Fitting a nanobody to an IrrE N-terminal-like domain

How can one binder cover oily side chains while also satisfying nearby charges and backbone groups? This site on a bacterial IrrE N-terminal-like domain-containing protein poses that problem. Its helices present a phenylalanine among acidic and basic residues, and its loops mix leucines with polar groups. The structures and binding effects described here are all computed, and none is measured.

Target sequence: MEFIINNRPWNIKFVSAASSNLRRSDGSLTVGVTDGNDNCVYLSDLLSGEFLKKVLCHELCHCFMMSYNISIPIEQEEFLADWISIHGEDLIYLLDDLMSAMSREVQYG

Starting nanobody: QVQLVETGGGLVQAGGSLRLSCAASGSTSSIYMTGWFRQAPGKEREFVATIIWSDGSTYYADSVKGRFTISRDNGKNMVYLQMHSLKPEDTAIYYCAALMQDPYGRRLYTWYWGQGTQVTVSS

Co-folded model of the target and the binder:
Amino acid sequence: MEFIINNRPWNIKFVSAASSNLRRSDGSLTVGVTDGNDNCVYLSDLLSGEFLKKVLCHELCHCFMMSYNISIPIEQEEFLADWISIHGEDLIYLLDDLMSAMSREVQYG
Amino acid sequence: QVQLVETGGGLVQAGGSLRLSCAASGSTSSIYMTGWFRQAPGKEREFVATIIWSDGSTYYADSVKGRFTISRDNGKNMVYLQMHSLKPEDTAIYYCAALMQDPYGRRLYTWYWGQGTQVTVSS
């Protein structure tokens, strides 16, 4: 599956749960990896449903950071990616609801 | 943190059976799925079976389908791997593993591992 962020193409690939594509440099085995060298997001084939959505959202954060050439310390980027994966959707929906409510109020005020 | 302790490994003859147990303790309310991986000497660690905690869905590697059954005791934070029709090729260290879904202060999206238990299948 292909997608583009800021004119940078990316591919999603599902791989075996023990695949070397899912190992980080520290040796830990994960369920998602964003590889900026081959522009691939690797996801474990064990993922489904809401958990897949959270893992993919975490990896998309990395894709956005790389696609916009934003470089921050890895610990900070991981915190951001985790936060977005858990709360990001709720934040955006709340923003949209409030902006809609404000537009209605201005229209009738 | 979650802690995982495996028991039940040992020596068994080909065609025999073993049941592995994994006791999870600590932050167990945040577990998304648990499962089993194995690693034979000189080989890469490989997936064996998993069970999703919320709905009990199970997944198996092709090499163990029909011979192995993963199950969970909902009340005791226990996960079991029942192995039947064991073959010498099943000889490995078996690791219990957990994926966490807790948003607070943990490394998400990575496997947490037990210490492993040896299974040896002789001819």
């Amino acid at each position: 599956m292909e997608f583009i962020i800021n004119n940078r193409p990316w591919n999603i690939k599902f791989v075996s749960a023990a695949s070397s594509n899912l190992r980080r440099s520290d040796g830990s085995l994960t369920v998602g990896v964003t590889d900026g060298n081959d522009n691939c997001v690797y996801l474990s084939d064990l993922l489904s449903g809401e958990f897949l959505k959270k893992v993919l959202c975490h990896e998309l954060c990395h894709c956005f950071m790389m696609s916009y050439n934003i470089s921050i310390p890895i610990e900070q980027e991981e915190f951001l990616a985790d936060w977005i994966s858990i709360h990001g959707e709720d934040l955006i929906y709340l923003l949209d609801d409030l902006m809609s409510a404000m537009s209605r109020e201005v229209q009738y005020g | 943190q979650v802690q995982l302790v495996e028991t039940g490994g040992g020596l068994v003859q080909a065609g025999g059976s073993l049941r592995l147990s994994c006791a999870a303790s600590g932050s167990t309310s945040s577990i998304y799925m648990t499962g089993w991986f194995r690693q034979a000497p000189g080989k890469e660690r490989e997936f064996v079976a998993t069970i999703i905690w919320s709905d009990g869905s199970t997944y198996y590697a092709d090499s163990v389908k029909g011979r192995f059954t993963i199950s969970r005791d909902n009340g005791k934070n226990m996960v079991y791997l029942q192995m039947h029709s064991l073959k010498p090729e099943d000889t490995a260290i078996y690791y219990c593993a957990a994926l966490m879904q807790d948003p607070y202060g943990r490394r998400l999206y990575t496997w947490y591992w037990g210490q492993g238990t040896q299974v040896t299948v002789s001819s």

Numbering runs sequentially along each chain, without an antibody scheme. Residues belong to the binder unless marked as the target's. Each step is compared with the parent sequence, the best design up to that point.

Step 1. How do Leu99→Ala and Arg107→Gln, both in the CDR3 loop, affect binding?

Result: Predicted binding is greatly impaired, and the parent sequence stays. Leu99 rests against target Val31 and Phe51, while Arg107 forms a salt bridge with target Asp26 despite the like charge of target Arg24 nearby. The variant cannot be placed reliably. Less hydrophobic surface or the missing charge could be responsible.

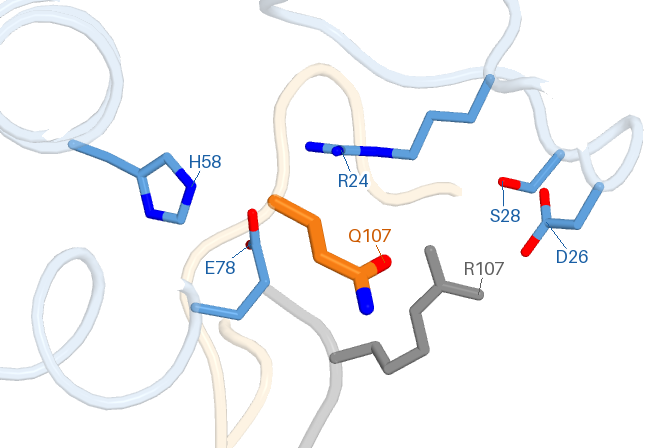
Arg107→Gln is overlaid on the earlier pose near target Arg24 and Asp26, with the old side chain gray, the new one orange and target residues blue. Here and below, any dashes link polar atoms that lie close in one sampled model; only those that persist from model to model count as bonds in the text.

Step 2. What affinity change is expected from Tyr32→Leu in CDR1 with Met100→Leu and Gln101→Phe in CDR3?

Result: A large predicted decrease, so none is kept. Tyr32 and Gln101 lie against target Phe51, which Met100 only grazes. Oily replacements might seem suited to that ring, but no dependable binding arrangement emerges to show which is at fault.

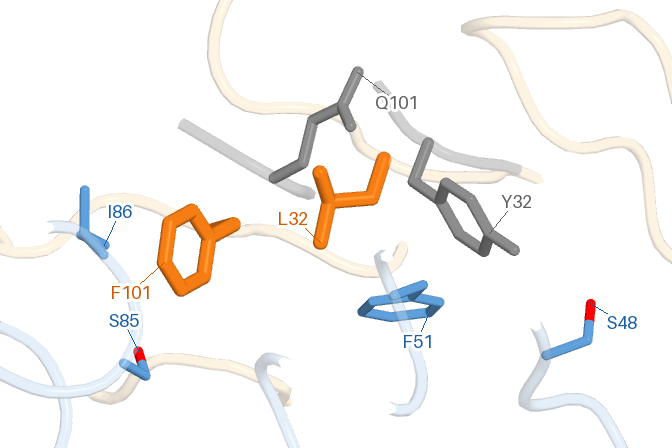
Tyr32→Leu and Gln101→Phe are shown with target Ser48, Phe51, Ser85 and Ile86.

Step 3. Does Thr110→Ser in CDR3 make the binder stick better?

Result: No, modelled binding is worse, and threonine stays. Thr110 hydrogen-bonds to the backbone of target Leu29. Serine keeps the hydroxyl but lacks the methyl group, so branching may help with packing or loop shape, though the variant's position is uncertain.

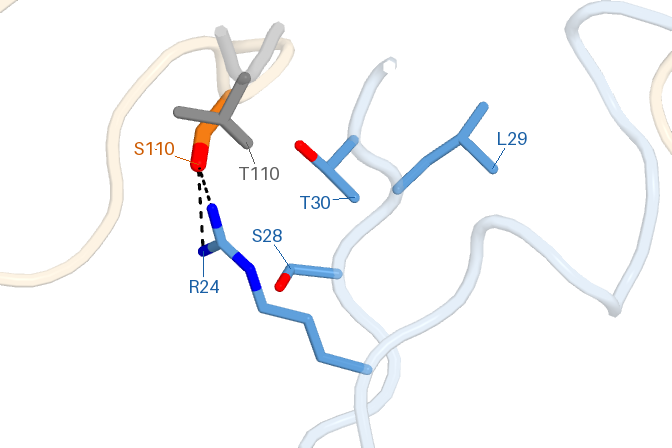
Thr110→Ser is shown with target Ser28, Leu29 and Thr30.

Step 4. Does Tyr32→Arg in CDR1 help or harm binding?

Result: It is predicted to help and joins the parent sequence. Like tyrosine, arginine lies against target Phe51, and its flat, charged tip can interact favorably with an aromatic ring. New contacts elsewhere may contribute too: Met33 meets target Phe51, Thr50 meets target Leu46, and Leu108 meets target Arg24.

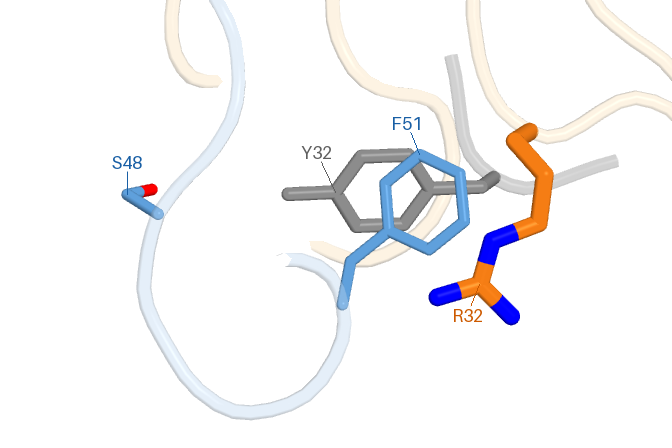
Tyr32→Arg is shown with target Ser48 and Phe51.

Step 5. What is the effect of Thr50→Ser in CDR2 with Leu99→Phe and Arg106→Pro in CDR3?

Result: Strongly negative in the prediction, so all are dropped. Thr50 touches target Leu46, Leu99 sits against target Val31 and Phe51, and Arg106 skims target Glu78. With no trustworthy structure for the variant, crowding by phenylalanine and backbone restriction by proline remain only possibilities.

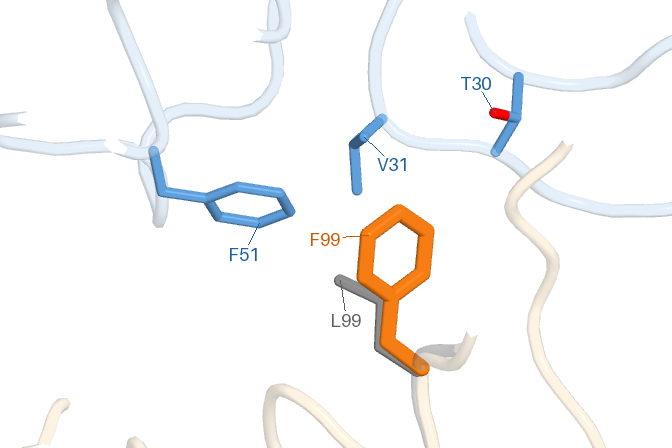
Leu99→Phe is overlaid on the earlier pose beside target Thr30, Val31 and Phe51.

Step 6. How does binding fare with Gln101→His and Thr110→Ile in CDR3?

Result: Predicted binding improves, and both carry forward. In the current parent sequence, Gln101 hydrogen-bonds to target Asp82 and Thr110 only brushes target Ser28, Leu29 and Thr30. His101 scarcely reaches that aspartate, but Ile110 settles against target Ser28. Arg106 also gains a salt bridge to target Asp26, and Arg107 meets target Phe79 and Asp82. These gains plausibly outweigh the lost hydrogen bond, though neither change can be credited alone.

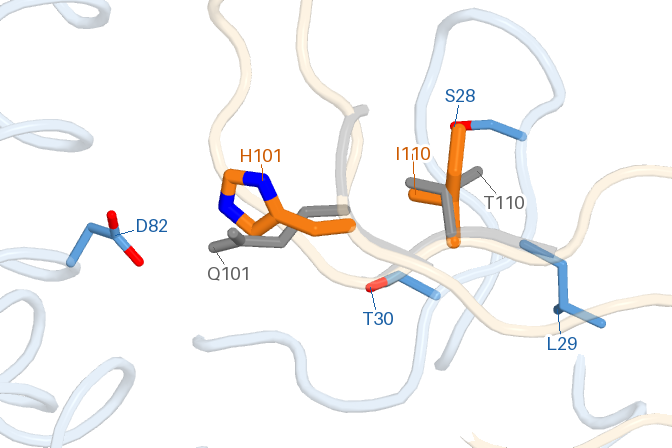
Thr110→Ile and Gln101→His are shown with target Ser28, Leu29, Thr30 and Asp82.

Step 7. What should happen to affinity with His101→Glu, Arg107→Gly and Leu108→Asn in CDR3?

Result: A computed increase, and all three enter the parent sequence. Arg107's packing against target Phe79 and Asp82 gives way to a glycine backbone hydrogen bond with target His58. Position 108 trades contact with target Arg24 and His58 for a hydrogen bond to target Glu78. Asp102 now pairs with target Arg24, and Arg106 switches its salt bridge from target Asp26 to target Asp82. This polar network may compensate for placing negative Glu101 near that same aspartate, which histidine only grazes.

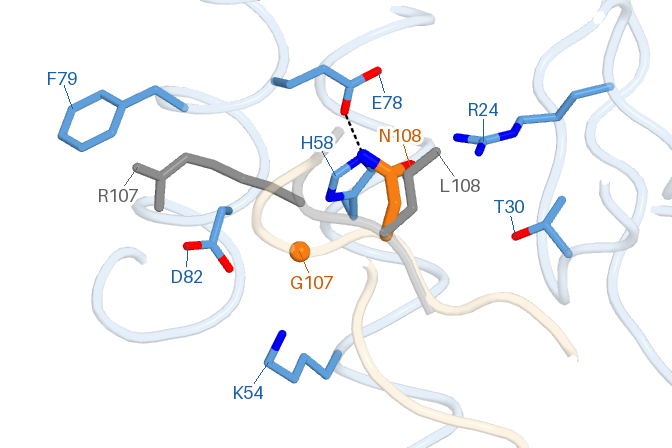
Leu108→Asn and Arg107→Gly are shown with target Arg24, His58, Glu78, Phe79 and Asp82.

Step 8. Do Met33→Phe in CDR1 and Pro103→Ala in CDR3 tighten binding?

Result: No, predicted binding stays roughly where it is, and neither is kept. Met33 touches target Leu46, and phenylalanine extends to target Leu47 and Phe51 as well. Neither residue at 103 makes a lasting contact. The loss of Gly107's bond to target His58 may offset the added packing.

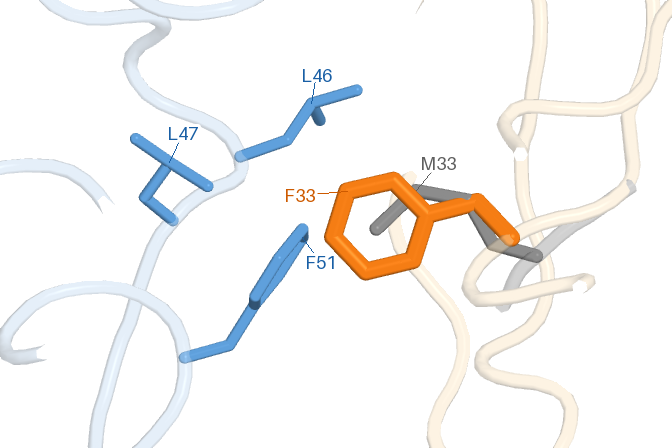
Met33→Phe is shown with target Leu46, Leu47 and Phe51.

Step 9. Does Pro103→Ala alone help or harm?

Result: It harms modelled binding, so proline stays. Proline has no stable target partner, and alanine just brushes target Asp82. Tyr104 and Tyr109 gain contacts with target Ile86 and Lys54 respectively, but Asp102 loses its bridge to target Arg24, and Met33 and Arg106 lose their packing against target Leu46 and Asp82. Proline's rigid ring may therefore act indirectly, by shaping the loop.

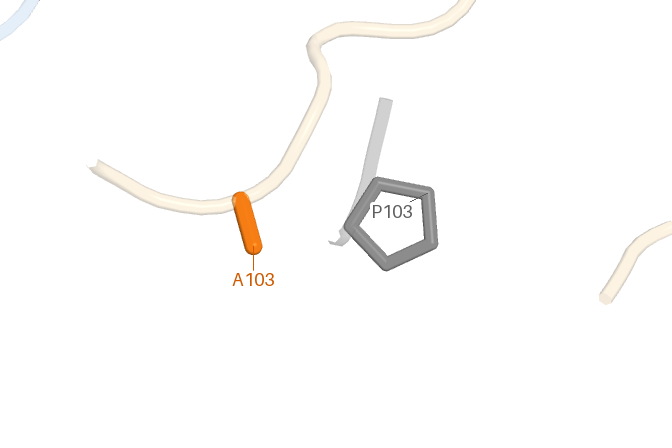
Pro103→Ala is shown with the old binder overlaid on the new pose and no target residue close enough to draw.

Step 10. What effect does Met33→Phe have by itself?

Result: A neutral one in the prediction, and methionine stays. The ring again adds target Leu47 and Phe51 to the contact with target Leu46. Gly107 loses its bond to target His58, however, and Ile110 leaves target Thr30, suggesting an even trade.

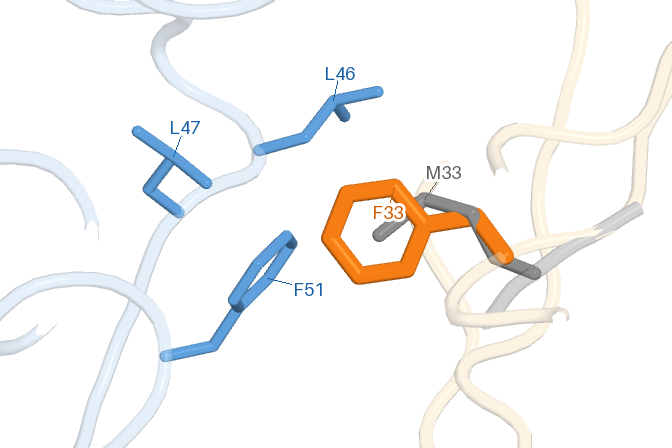
Met33→Phe is shown beside target Leu46, Leu47 and Phe51.

Step 11. What is the binding outcome of Arg32→Gly in CDR1 with Tyr109→Glu in CDR3?

Result: Computed binding is severely impaired, and both are discarded. Glycine gives up arginine's contact with target Phe51. Glu109 keeps tyrosine's backbone hydrogen bond to target Thr30 and still meets target Phe51, but brings a negative charge to an oily surface. Met33 and Arg106 also lose packing. Either change could account for the decline.

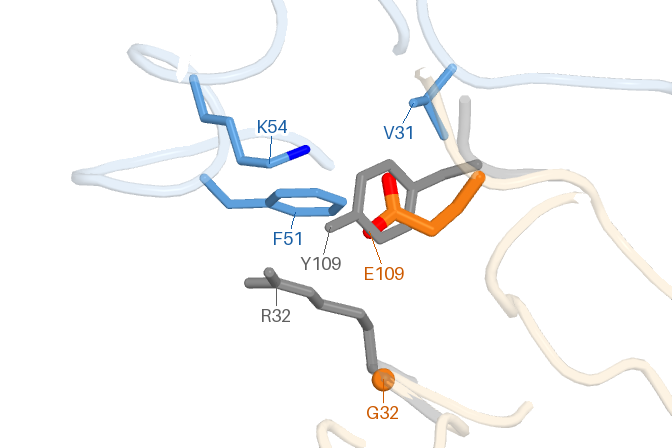
Tyr109→Glu and Arg32→Gly are shown with target Val31, Phe51 and Lys54.

Step 12. What affinity change is expected from Leu99→Gly, Tyr109→Leu and Ile110→Thr in CDR3?

Result: A steep predicted decrease, leaving the parent sequence in place. The original residues together cover target Ser28, Thr30, Val31 and Phe51. Each replacement is smaller, so lost packing is a reasonable guess, but the variant yields no reliable complex to inspect.

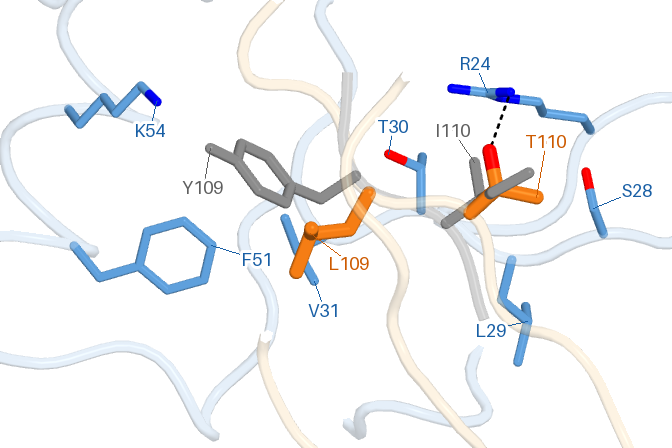
Tyr109→Leu and Ile110→Thr are shown with target Ser28, Thr30, Val31 and Phe51.

Step 13. Does the binder hold on better with Arg106→Ser, Asn108→Ala and Tyr109→Leu in CDR3?

Result: No, predicted binding is far worse, and none is retained. Ser106 and Ala108 merely skim target Arg24 and Glu78, giving up the salt bridge to target Asp82 and the hydrogen bond to target Glu78. Asp102 and Gly107 lose their polar links too, and Trp111 leaves target Leu46. Leu109 preserves tyrosine's contacts and adds target Val31, which casts suspicion on the polar losses without clearing leucine.

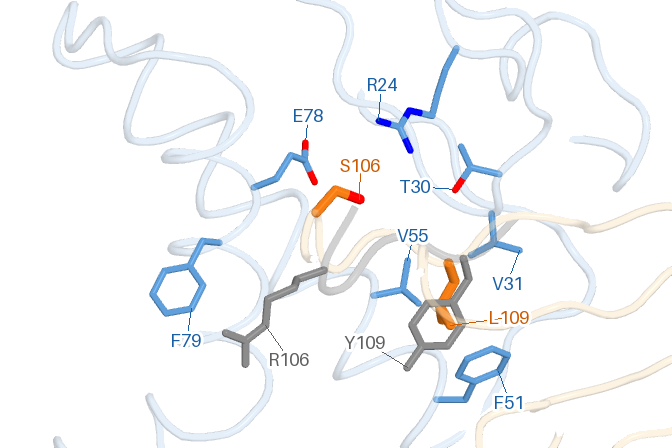
Tyr109→Leu and Arg106→Ser are shown with target Arg24, Thr30, Val31, Phe51 and Glu78.

Step 14. Is Leu99→Phe on its own a help or a harm?

Result: It does great harm to predicted binding, so leucine stays. Leucine fits against target Val31 and Phe51, whereas the variant finds no convincing placement. The rigid ring probably fits this space poorly, and this change could suffice to explain step 5.

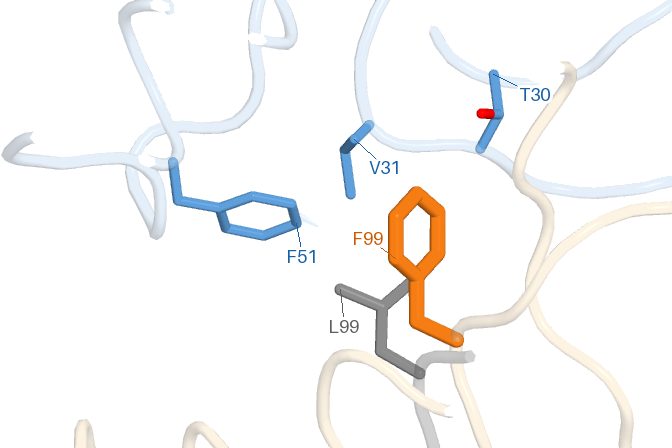
Leu99→Phe is shown with target Thr30, Val31 and Phe51.

Step 15. What is the effect of Thr50→Val in CDR2 with Leu99→Gly in CDR3?

Result: Strongly negative as modelled, and both are dropped. Valine could in principle preserve threonine's contact with target Leu46, but glycine has no side chain to offer target Val31 and Phe51. Losing leucine is the likelier cause, although the bound arrangement is uncertain and valine is not tested alone.

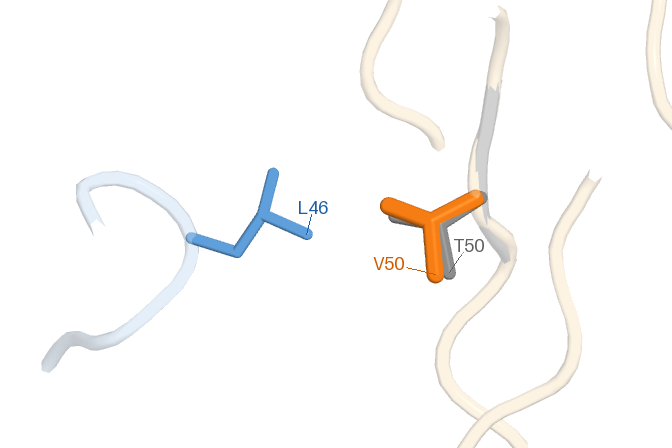
Thr50→Val is overlaid on the earlier pose beside target Leu46.

Step 16. How does binding respond to Arg106→Lys and Asn108→Tyr in CDR3?

Result: Predicted binding is impaired, and the parent sequence stands. Tyr108 keeps a hydrogen bond to target Glu78 and adds packing there and against target Arg24. Lys106, though still positive, hardly reaches target Asp82. Arginine's longer reach and forked tip may matter for that salt bridge, but the two effects are not separated.

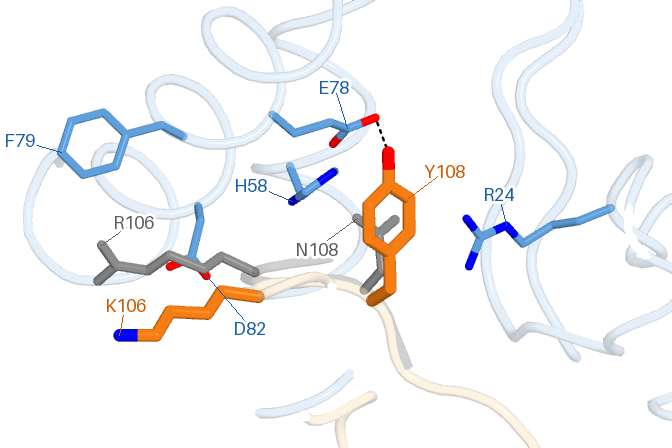
Asn108→Tyr and Arg106→Lys are shown with target Arg24, Glu78 and Asp82.

Step 17. What should Thr28→Val in CDR1 do to affinity?

Result: Nothing to speak of is predicted, and threonine stays. Neither side chain has a persistent target contact, so exchanging a hydroxyl for a methyl here probably matters little to the interface.

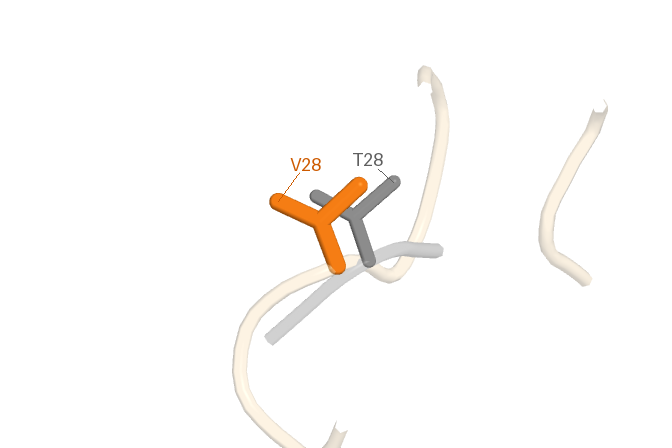
Thr28→Val is shown with no target residue near enough to draw.

Step 18. Does Ser57→Gly in CDR2 make the binder stick better?

Result: No, modelled binding is about the same, and serine stays. Neither residue engages the target consistently. Arg106's salt bridge to target Asp82 disappears, and the contacts do not explain why that costs so little.

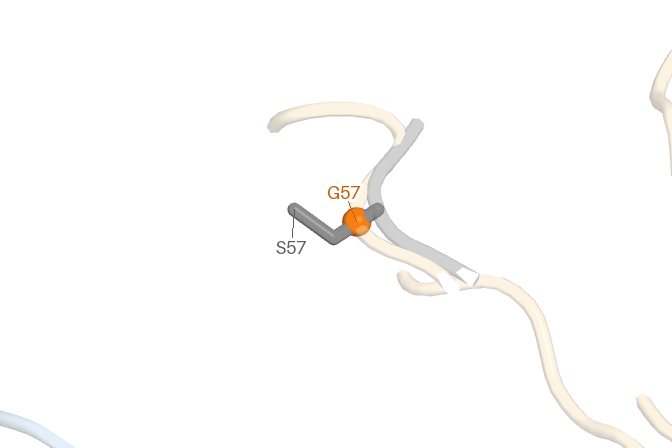
Ser57→Gly is shown with no target residue within drawing range.

The best design overall comes from step 7 and is predicted to bind far better than the start. It carries Tyr32→Arg, Gln101→Glu, Arg107→Gly, Leu108→Asn and Thr110→Ile.

Final sequence: QVQLVETGGGLVQAGGSLRLSCAASGSTSSIRMTGWFRQAPGKEREFVATIIWSDGSTYYADSVKGRFTISRDNGKNMVYLQMHSLKPEDTAIYYCAALMEDPYGRGNYIWYWGQGTQVTVSS

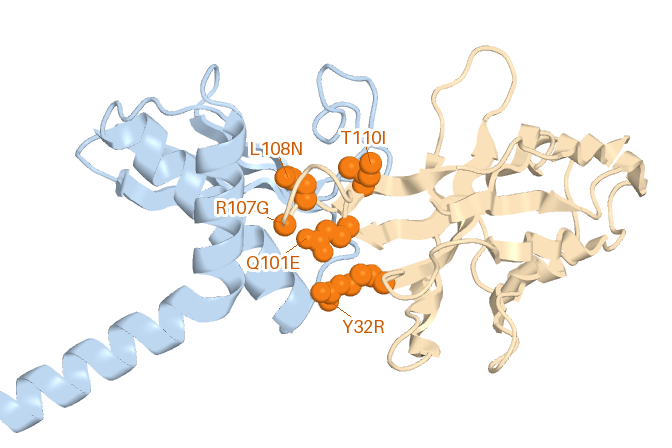
The whole final complex is shown with the target pale blue, the binder pale orange and side chains that differ from the start as orange spheres.

What does this target want from a binder? The predictions favor close packing around target Phe51 by Arg32, Leu99 and Tyr109. Arginine outperforms tyrosine at 32, and position 99 appears to need a medium-sized aliphatic side chain. Met33, Thr50, Tyr59, Trp111 and framework Phe47 cover target Leu46, while framework Phe37 and Trp113 meet target Ala17 and Leu29 respectively. The backbones of Tyr109 and Trp111 hydrogen-bond to target Thr30 and Leu29, with a branched side chain preferred between them at 110.

On the polar side, the predictions favor a set of matched partners: Asp102 for target Arg24, Arg106 for target Asp82, the Gly107 backbone for target His58 and Asn108 for target Glu78, with Pro103 probably supporting the loop. They argue directly against phenylalanine at 99, serine at 110 and alanine alone at 103. Shrinking Leu99 or replacing Arg106 or Tyr109 also looks unfavorable, though that evidence comes only from combined changes. Extra bulk at 33 brings no predicted gain, so a new contact has to be weighed against what the rest of the interface gives up.